An antibody Fv against a copper chaperone from Xylophilus ampelinus

The surface covered by this antibody consisted of two helices and their neighbouring loops on a copper chaperone from Xylophilus ampelinus. All structures here were modelled, and every verdict rested on a predicted interface score rather than a measured affinity.

The target: MSARAARAGGPVSPFFREVSMRQKFEVSGMSCAHCSQAVQDAVQAIDPQAQVTVDLPTGQVDVLSEHPRESLRLAIENAGYRAA

The starting Fv: VH: EVQLQESGPSLVKPSQTLSLTCSVTGDSIDADALSWIRKFPGNKLEYMGYIFRDGDTVYHPSLKSRISITRDTSKNQHYLQLSSVTTEDTATYYCANGGFEYWGEGTLVTVSA VL: DIVLTQSPATLSVTPGDSVSLSCRASQSVLINLHWYQQKSHESPRLLIKYASTRMSGIPSRFSGSGSGTDFTLSINSVETEDFGMYFCQQVDPPSMTFGGGTKLEIK

Predicted complex (target, then binder):
């Protein structure tokens, strides 16, 4: 159906995109034991089903989510951590 | 749970520097990163700037030449300085955490000769 | 630089009515939009994060929807404590911006 995106019961976006599964961020400012949980909580406020892996020594954060990358990045920055 | 409270002078003269303190009580990790927001007469809200957990700051471009946001983590306090104020800076000033779940009560600052 | 336009500026209703408040962005903000309530002499209260995620403790009669440029806050069966100002906010630093607000008042 050529108009599927306009008629689907809950399209993810106006684009016909493949689902983005893994998104990687370089996150700075994570210097404490609570930082991993704070980042996870921030992302899961957008997507409660997101899977978040935080590597504190490198600052790498991997997120499995269907949500737009920029929304996930802003969630991390609103928790107080620079994210790229 | 975090509580935020703004304090500082309620009256500032034009050309002076407005200096405010946001005091944090409760779990300080939720307020290591903090925003300042102001509400003008007429219910217009303006975001002023943000300090990240590492101390980096981002300021609204219209204020960048006049604003400074700093903090003292040993006192659980954040500070706003806004230089060269005019009567157009009269507003209620708020601090809020990075996720905007917690806001201070606000403090009205009047800029008047 | 993103302008948020809220409409209507004032909405006069009777308790029990259901209402929708509009926020339109001058360019896409994806889902990066929050909704606040502010009553007289109070600080803003975060109702909805990221277009549609209701904050803990916010009654289920509040809901948010939309993405991109068009966003709606809906209140099913307005209660007397709901009267006050409502603001939308786009949340991309450094240029986070607020809408001009909608006043919800008793008819």
């Amino acid at each position: 159906m050529s108009a599927r995106a306009a008629r689907a019961g809950g399209p993810v976006s106006p684009f016909f995109r493949e689902v983005s599964m893994r998104q990687k961020f370089e996150v700075s400012g994570m210097s404490c034991a609570h930082c991993s949980q704070a980042v996870q909580d921030a992302v899961q406020a957008i997507d409660p089903q997101a899977q978040v892996t935080v590597d504190l020594p490198t600052g790498q954060v991997d997120v499995l989510s269907e949500h737009p990358r920029e929304s996930l990045r802003l969630a991390i920055e609103n928790a107080g951590y620079r994210a790229a | 749970e975090v509580q935020l409270q703004e304090s500082g002078p309620s009256l500032v003269k034009p050309s002076q520097t407005l200096s405010l303190t946001c005091s944090v009580t409760g779990d300080s990790i939720d307020a290591d990163a903090l925003s300042w927001i102001r509400k003008f007469p007429g219910n217009k809200l303006e975001y002023m700037g943000y300090i990240f957990r590492d101390g980096d700051t981002v300021y609204h471009p219209s204020l960048k030449s006049r604003i400074s946001i700093t903090r003292d983590t040993s006192k659980n306090q954040h500070y706003l300085q806004l230089s060269s104020v005019t009567t157009e800076d009269t507003a209620t000033y708020y601090c809020a955490n990075g996720g905007f779940e917690y806001w201070g009560e606000g403090t009205l600052v009047t800029v008047s000769a | 630089d993103i302008v948020l336009t809220q409409s209507p500026a004032t909405l006069s209703v009777t308790p029990g009515d259901s209402v929708s408040l509009s926020c339109r962005a001058s360019q896409s903000v994806l889902i990066n939009l929050h909704w606040y309530q502010q009553k007289s002499h109070e600080s803003p209260r975060l109702l909805i994060k990221y277009a549609s995620t209701r904050m803990s403790g916010i009654p289920s009669r509040f809901s948010g929807s939309g993405s991109g440029t068009d966003f709606t806050l809906s209140i099913n069966s307005v209660e007397t404590e709901d009267f006050g100002m409502y603001f939308c906010q786009q949340v991309d630093p450094p240029s986070m911006t607020f809408g001009g607000g909608t006043k919800l008042e008793i008819k």

Residues are numbered sequentially along each chain. HC and LC mark the antibody's heavy and light chains, and residues without a prefix belong to the target. At the start, HC CDR-H2 lay along E77 to R82, where a helix runs into a loop, while the LC covered the helical surface around I46, S71 and L74. Each mutant was compared with the parent, meaning the best design up to that point.

(1) HC G98A left predicted binding essentially unchanged. The CDR-H3 glycine had only grazed N78, and the added methyl group rested against A79. Nearby, HC D54 gained a hydrogen bond to S28, while HC Y50 lost its bond to the N78 backbone. The gains and losses may have cancelled, and the parent was kept.

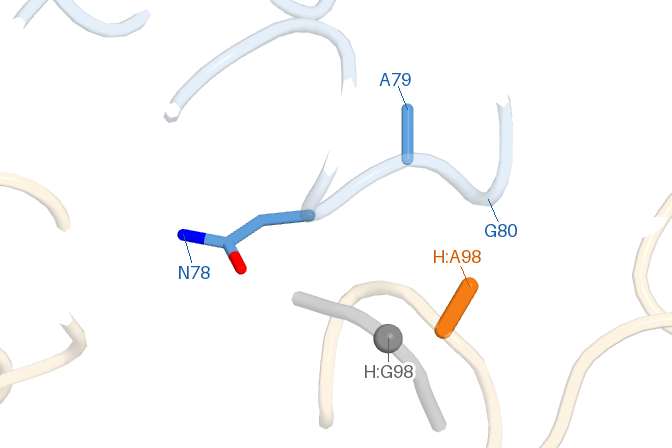
HC G98A beside N78, A79 and G80, with the old side chain gray, the new one orange and target residues blue. These views use one predicted model apiece and draw its polar contacts as dashes; the text goes by what most predictions agree on, which may be fewer bonds.

(2) HC F52D+V58Y produced a large predicted loss and was dropped. In the parent, the ring of HC F52 lay across E77, G80, Y81 and R82, while HC V58 just reached R82. The mutant could not be placed reliably on the target. Replacing a broad ring with a short acid near E77 was a plausible cause, although the bulky new tyrosine may also have interfered.

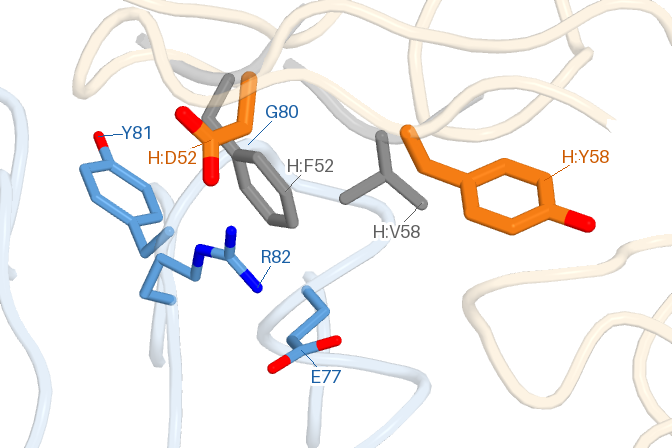
HC F52D+V58Y laid onto the parent's pose, with E77, G80, Y81 and R82.

(3) HC I29L + LC I31H scored about level with the parent. The leucine in CDR-H1 kept the contact with H34 and added C32. In CDR-L1, isoleucine had rested on S71, whereas histidine only brushed H67, and LC Y50 lost its hydrogen bond to N78. Contacts shifted without evident benefit, and neither change was kept.

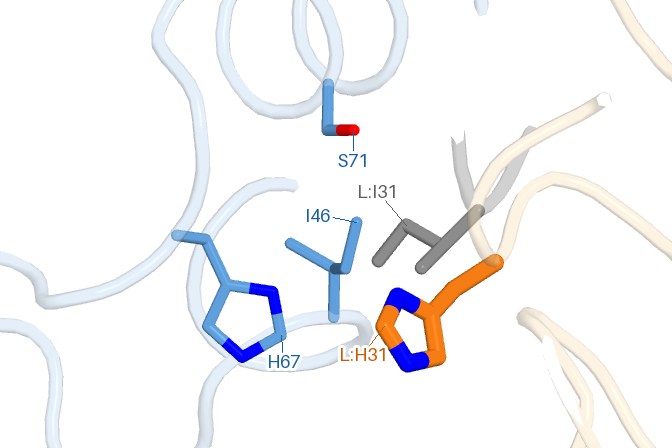
LC I31H with I46, H67 and S71.

(4) HC Y50S + LC V91E was far inferior by the score, and was discarded. HC Y50 had hydrogen-bonded to the backbone of E77, N78 and G80, and LC V91 had sat lightly against L74 and N78. No trustworthy binding mode emerged for the mutant. Serine was probably too short to reach that backbone, and glutamate may have been unwelcome beside the nonpolar L74, but the effects could not be separated.

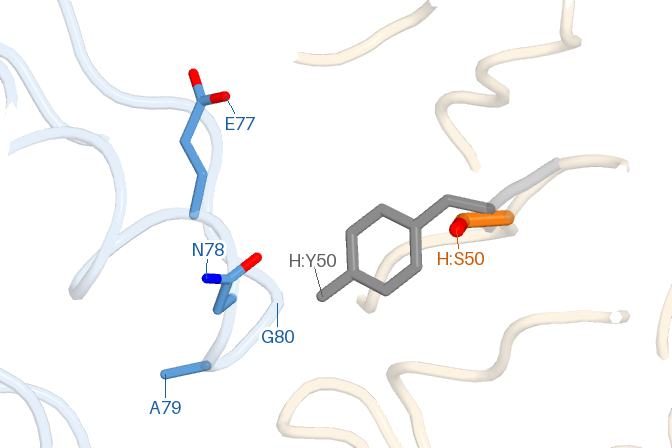
HC Y50S laid onto the parent's pose, with E77, N78, A79 and G80.

(5) With HC A33V + LC L30Q, predicted binding was sharply reduced. HC A33 had been just within reach of A79 and G80, and LC L30 had leaned on E70. The mutant's position on the target was too uncertain to assign new contacts. A branched valine might have crowded the target loop, though the more polar glutamine could not be ruled out. The parent stayed.

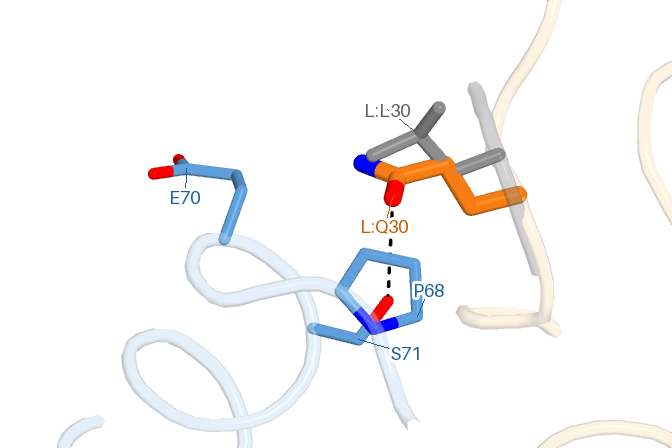
LC L30Q with P68, E70 and S71.

(6) HC G98M made no appreciable difference to the score. Where glycine had skimmed N78, methionine reached A79 and G80, and HC D54 formed a salt bridge with R82. However, HC Y50 lost its hydrogen bonds to the target backbone. As with alanine, filling this space seemed to trade one interaction for another, so glycine remained.

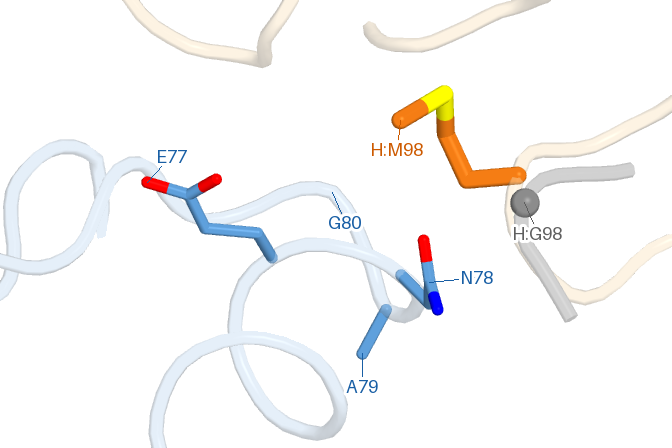
HC G98M with E77, N78, A79 and G80.

(7) HC G99M + LC N32L gave a predicted gain. Glycine in CDR-H3 had offered a backbone hydrogen bond to N78, and methionine laid a side chain against N78 and A79. In CDR-L1, leucine gave up asparagine's hydrogen bond to S71 but nestled against both S71 and L74. LC I31 also reached I46, and LC Y50 reached A45. Fuller nonpolar coverage of the helices probably helped, though neither change could be credited alone. This mutant became the parent.

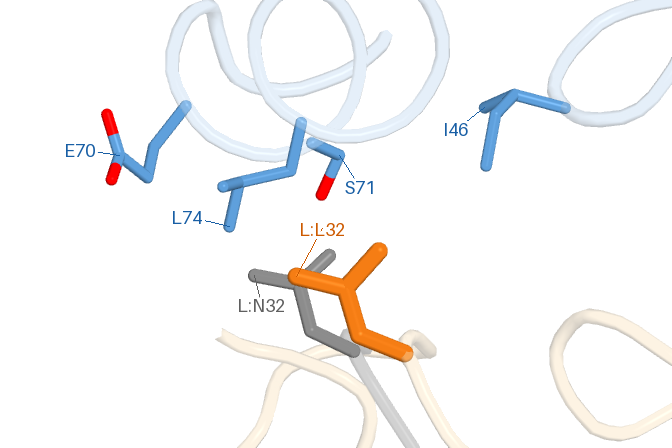
LC N32L with I46, E70, S71 and L74.

(8) LC P93V was superior by the score and was carried forward. The CDR-L3 proline had contacted L74, whereas valine sat against E77, a turn further along the helix. LC V91 gained a backbone hydrogen bond to N78, although LC Y50 lost touch with A75. Removing proline's ring may have let the loop settle more favorably.

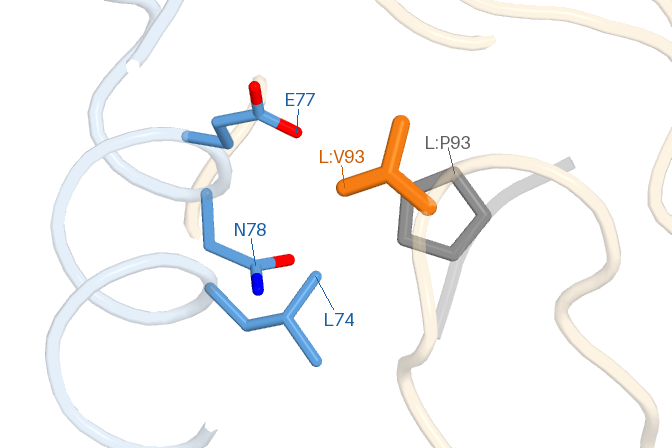
LC P93V with L74, E77 and N78.

(9) HC I29L+A33P brought a large predicted loss, and the parent was retained. The faint contacts of HC I29 with C32 and H34 disappeared. Proline touched G80 as alanine had, but HC M99 came away from N78. These modest shifts hardly explained so steep a fall. Because HC I29L had been tolerated in mutant 3, suspicion fell on proline, which restricts the backbone and removes its amide hydrogen.

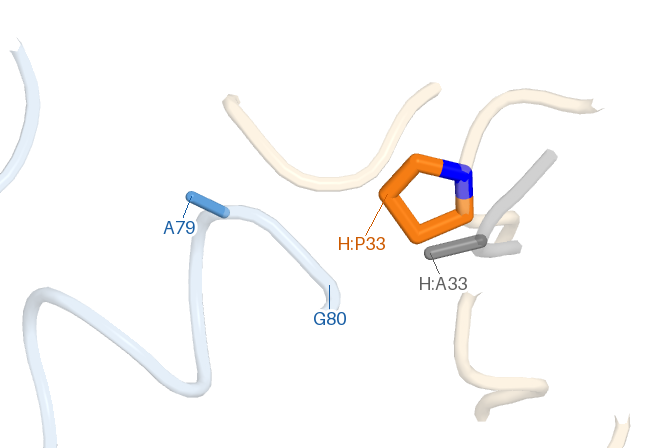
HC A33P with A79 and G80.

(10) Predicted binding was about the same with HC D54E. The CDR-H2 aspartate had hovered near S28, G29 and R82, and glutamate, longer by a methylene group, settled against S28 and G29. That closer contact alone brought no clear benefit, and the change was not adopted here.

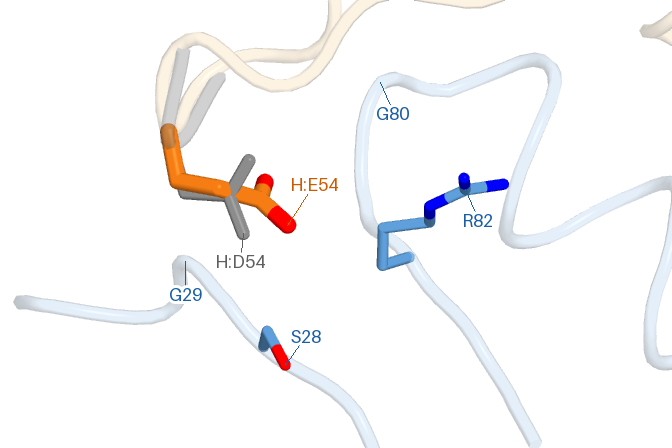
HC D54E with S28, G29, G80 and R82.

(11) HC D54E+M99E improved predicted binding and became the parent. This time HC E54 hydrogen-bonded to S28 and lay against R82, where aspartate had made only glancing contact. HC E99 kept the backbone bond to N78 and the contact with A79 that methionine had shown, but packed less against N78. Since HC D54E alone had been neutral, the gain pointed to HC M99E or to the combination. The contacts did not reveal why an acid suited that position.

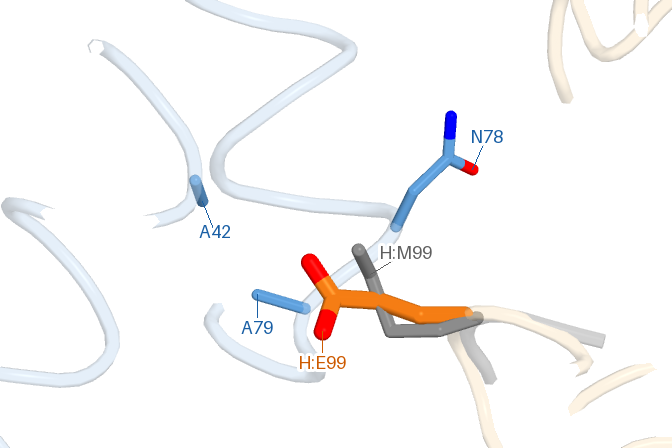
HC M99E with A42, N78 and A79.

(12) For HC F52V, the predicted loss was large. Phenylalanine had spanned E77, G80, Y81 and R82, and with valine the model found no dependable placement for the antibody. This single change isolated the position, which mutant 2 had not. Valine is hydrophobic too, so the ring's size and flat shape were probably what mattered. HC F52 stayed.

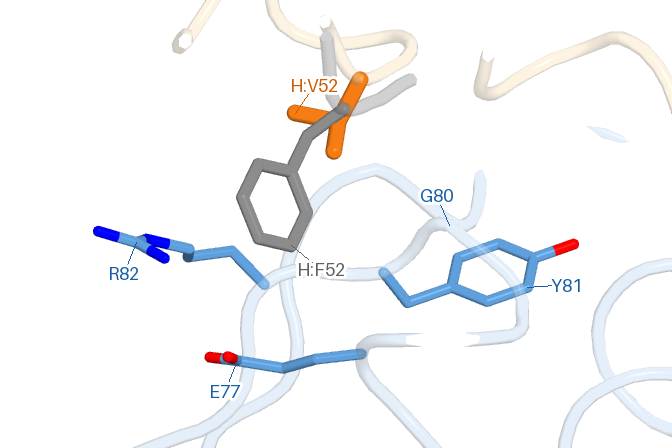
HC F52V laid onto the parent's pose, with E77, G80, Y81 and R82.

(13) LC L30S left the score essentially where it was. Leucine had been only marginally in contact with S71 in this parent, and serine formed a hydrogen bond to it. A bond at the rim may merely replace one to water. Leucine was kept, but this tolerance of a polar residue hinted that HC A33V had been the larger problem in mutant 5.

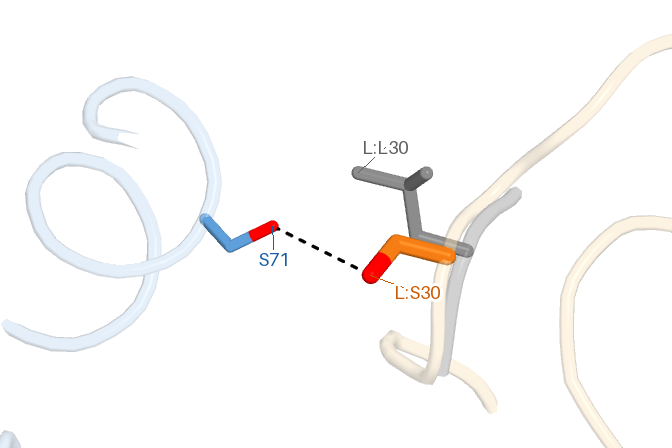
LC L30S with S71.

(14) LC P94S yielded a predicted gain and was adopted. Neither proline nor serine made lasting contact with the target, so the effect was presumably indirect. In the mutant, LC D92 rested on L74, LC V93 regained a contact with E77 that had lapsed, and LC L30 reached P68. A less constrained CDR-L3 may have seated these residues better.

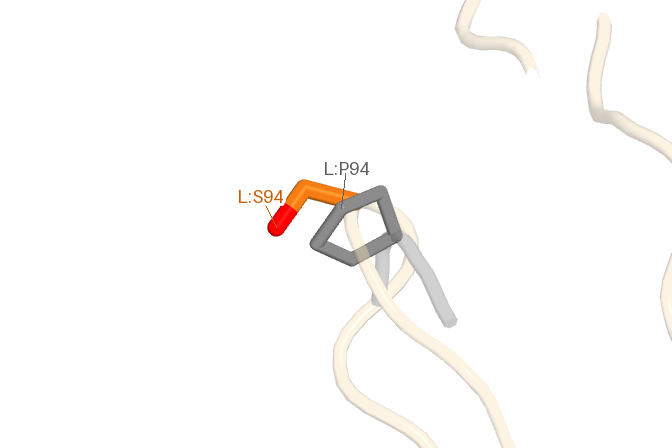
LC P94S, with no target residue close enough to be drawn.

(15) HC R53H was roughly equal to the parent by the score. Both residues lay against G80 and Y81 and made a backbone-to-backbone hydrogen bond with G80. Histidine lost arginine's bond to Y81 but formed one to the A79 backbone. The shared packing and main-chain pairing seemed to matter more than arginine's charge. The parent was unchanged.

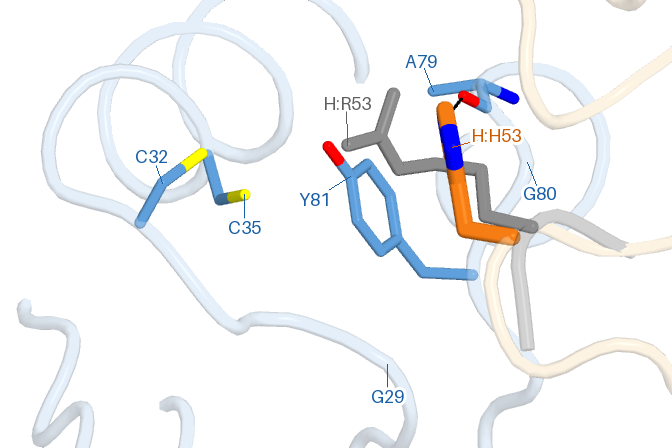
HC R53H with G29, C32, C35, A79, G80 and Y81.

(16) HC E54R + LC Y50W reduced predicted binding and was set aside. Arginine still lay against S28 and G29, but lost glutamate's hydrogen bond to S28 and brought a positive charge near R82. In CDR-L2, tryptophan covered A45, I46 and A75 as tyrosine had, and added N78, which LC V91 also pressed against. Either the charge reversal or the larger ring could have been responsible, and the extra contact did not rescue the pair.

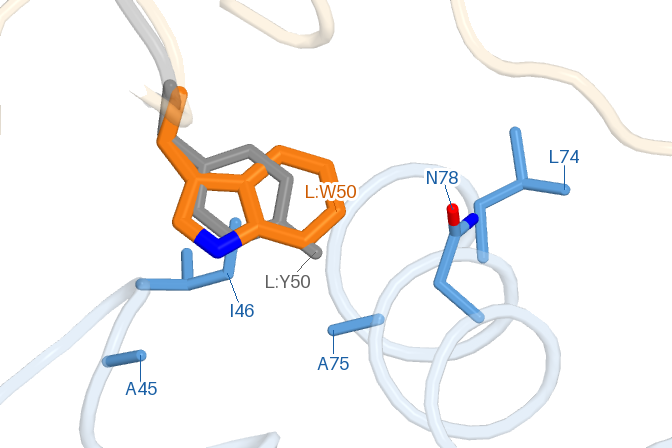
LC Y50W with A45, I46, L74, A75 and N78.

The best design overall was mutant 14, which carried HC D54E+G99E and LC N32L+P93V+P94S. It was far superior to the start by the score, and its interface was modelled with confidence.

Its sequence: VH: EVQLQESGPSLVKPSQTLSLTCSVTGDSIDADALSWIRKFPGNKLEYMGYIFREGDTVYHPSLKSRISITRDTSKNQHYLQLSSVTTEDTATYYCANGEFEYWGEGTLVTVSA VL: DIVLTQSPATLSVTPGDSVSLSCRASQSVLILLHWYQQKSHESPRLLIKYASTRMSGIPSRFSGSGSGTDFTLSINSVETEDFGMYFCQQVDVSSMTFGGGTKLEIK

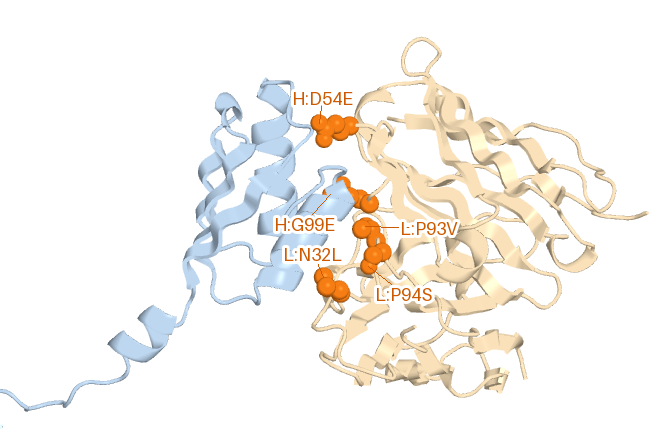
The final complex, with the target pale blue, the binder pale orange and side chains that differ from the start as orange spheres.

So what did this target want from a binder? The predictions favored, above all, a close fit to E77 through R82. The clearest need was a broad ring at HC 52, where phenylalanine lay. Beside it, the best design had tyrosine at HC 50 to reach the target backbone, and main-chain hydrogen bonds from HC 53 to G80 and from HC 99 to N78. Arginine or histidine served at HC 53, and glutamates were favored together at HC 54 and HC 99.

On the helices, the predictions favored nonpolar coverage, with LC L32 over S71 and L74, LC I31 on I46, and the ring of LC Y50 across A45, I46 and A75. In CDR-L3, they preferred valine at LC 93 and serine at LC 94 to the original prolines.

The change most clearly to avoid was shrinking HC F52. Enlarging HC A33, shortening HC Y50, placing an acid at LC 91, reversing the charge at HC 54 and enlarging LC Y50 also looked risky, though each was tested only in a pair. Added bulk at HC 98 and a new hydrogen bond at LC 30 offered no predicted advantage.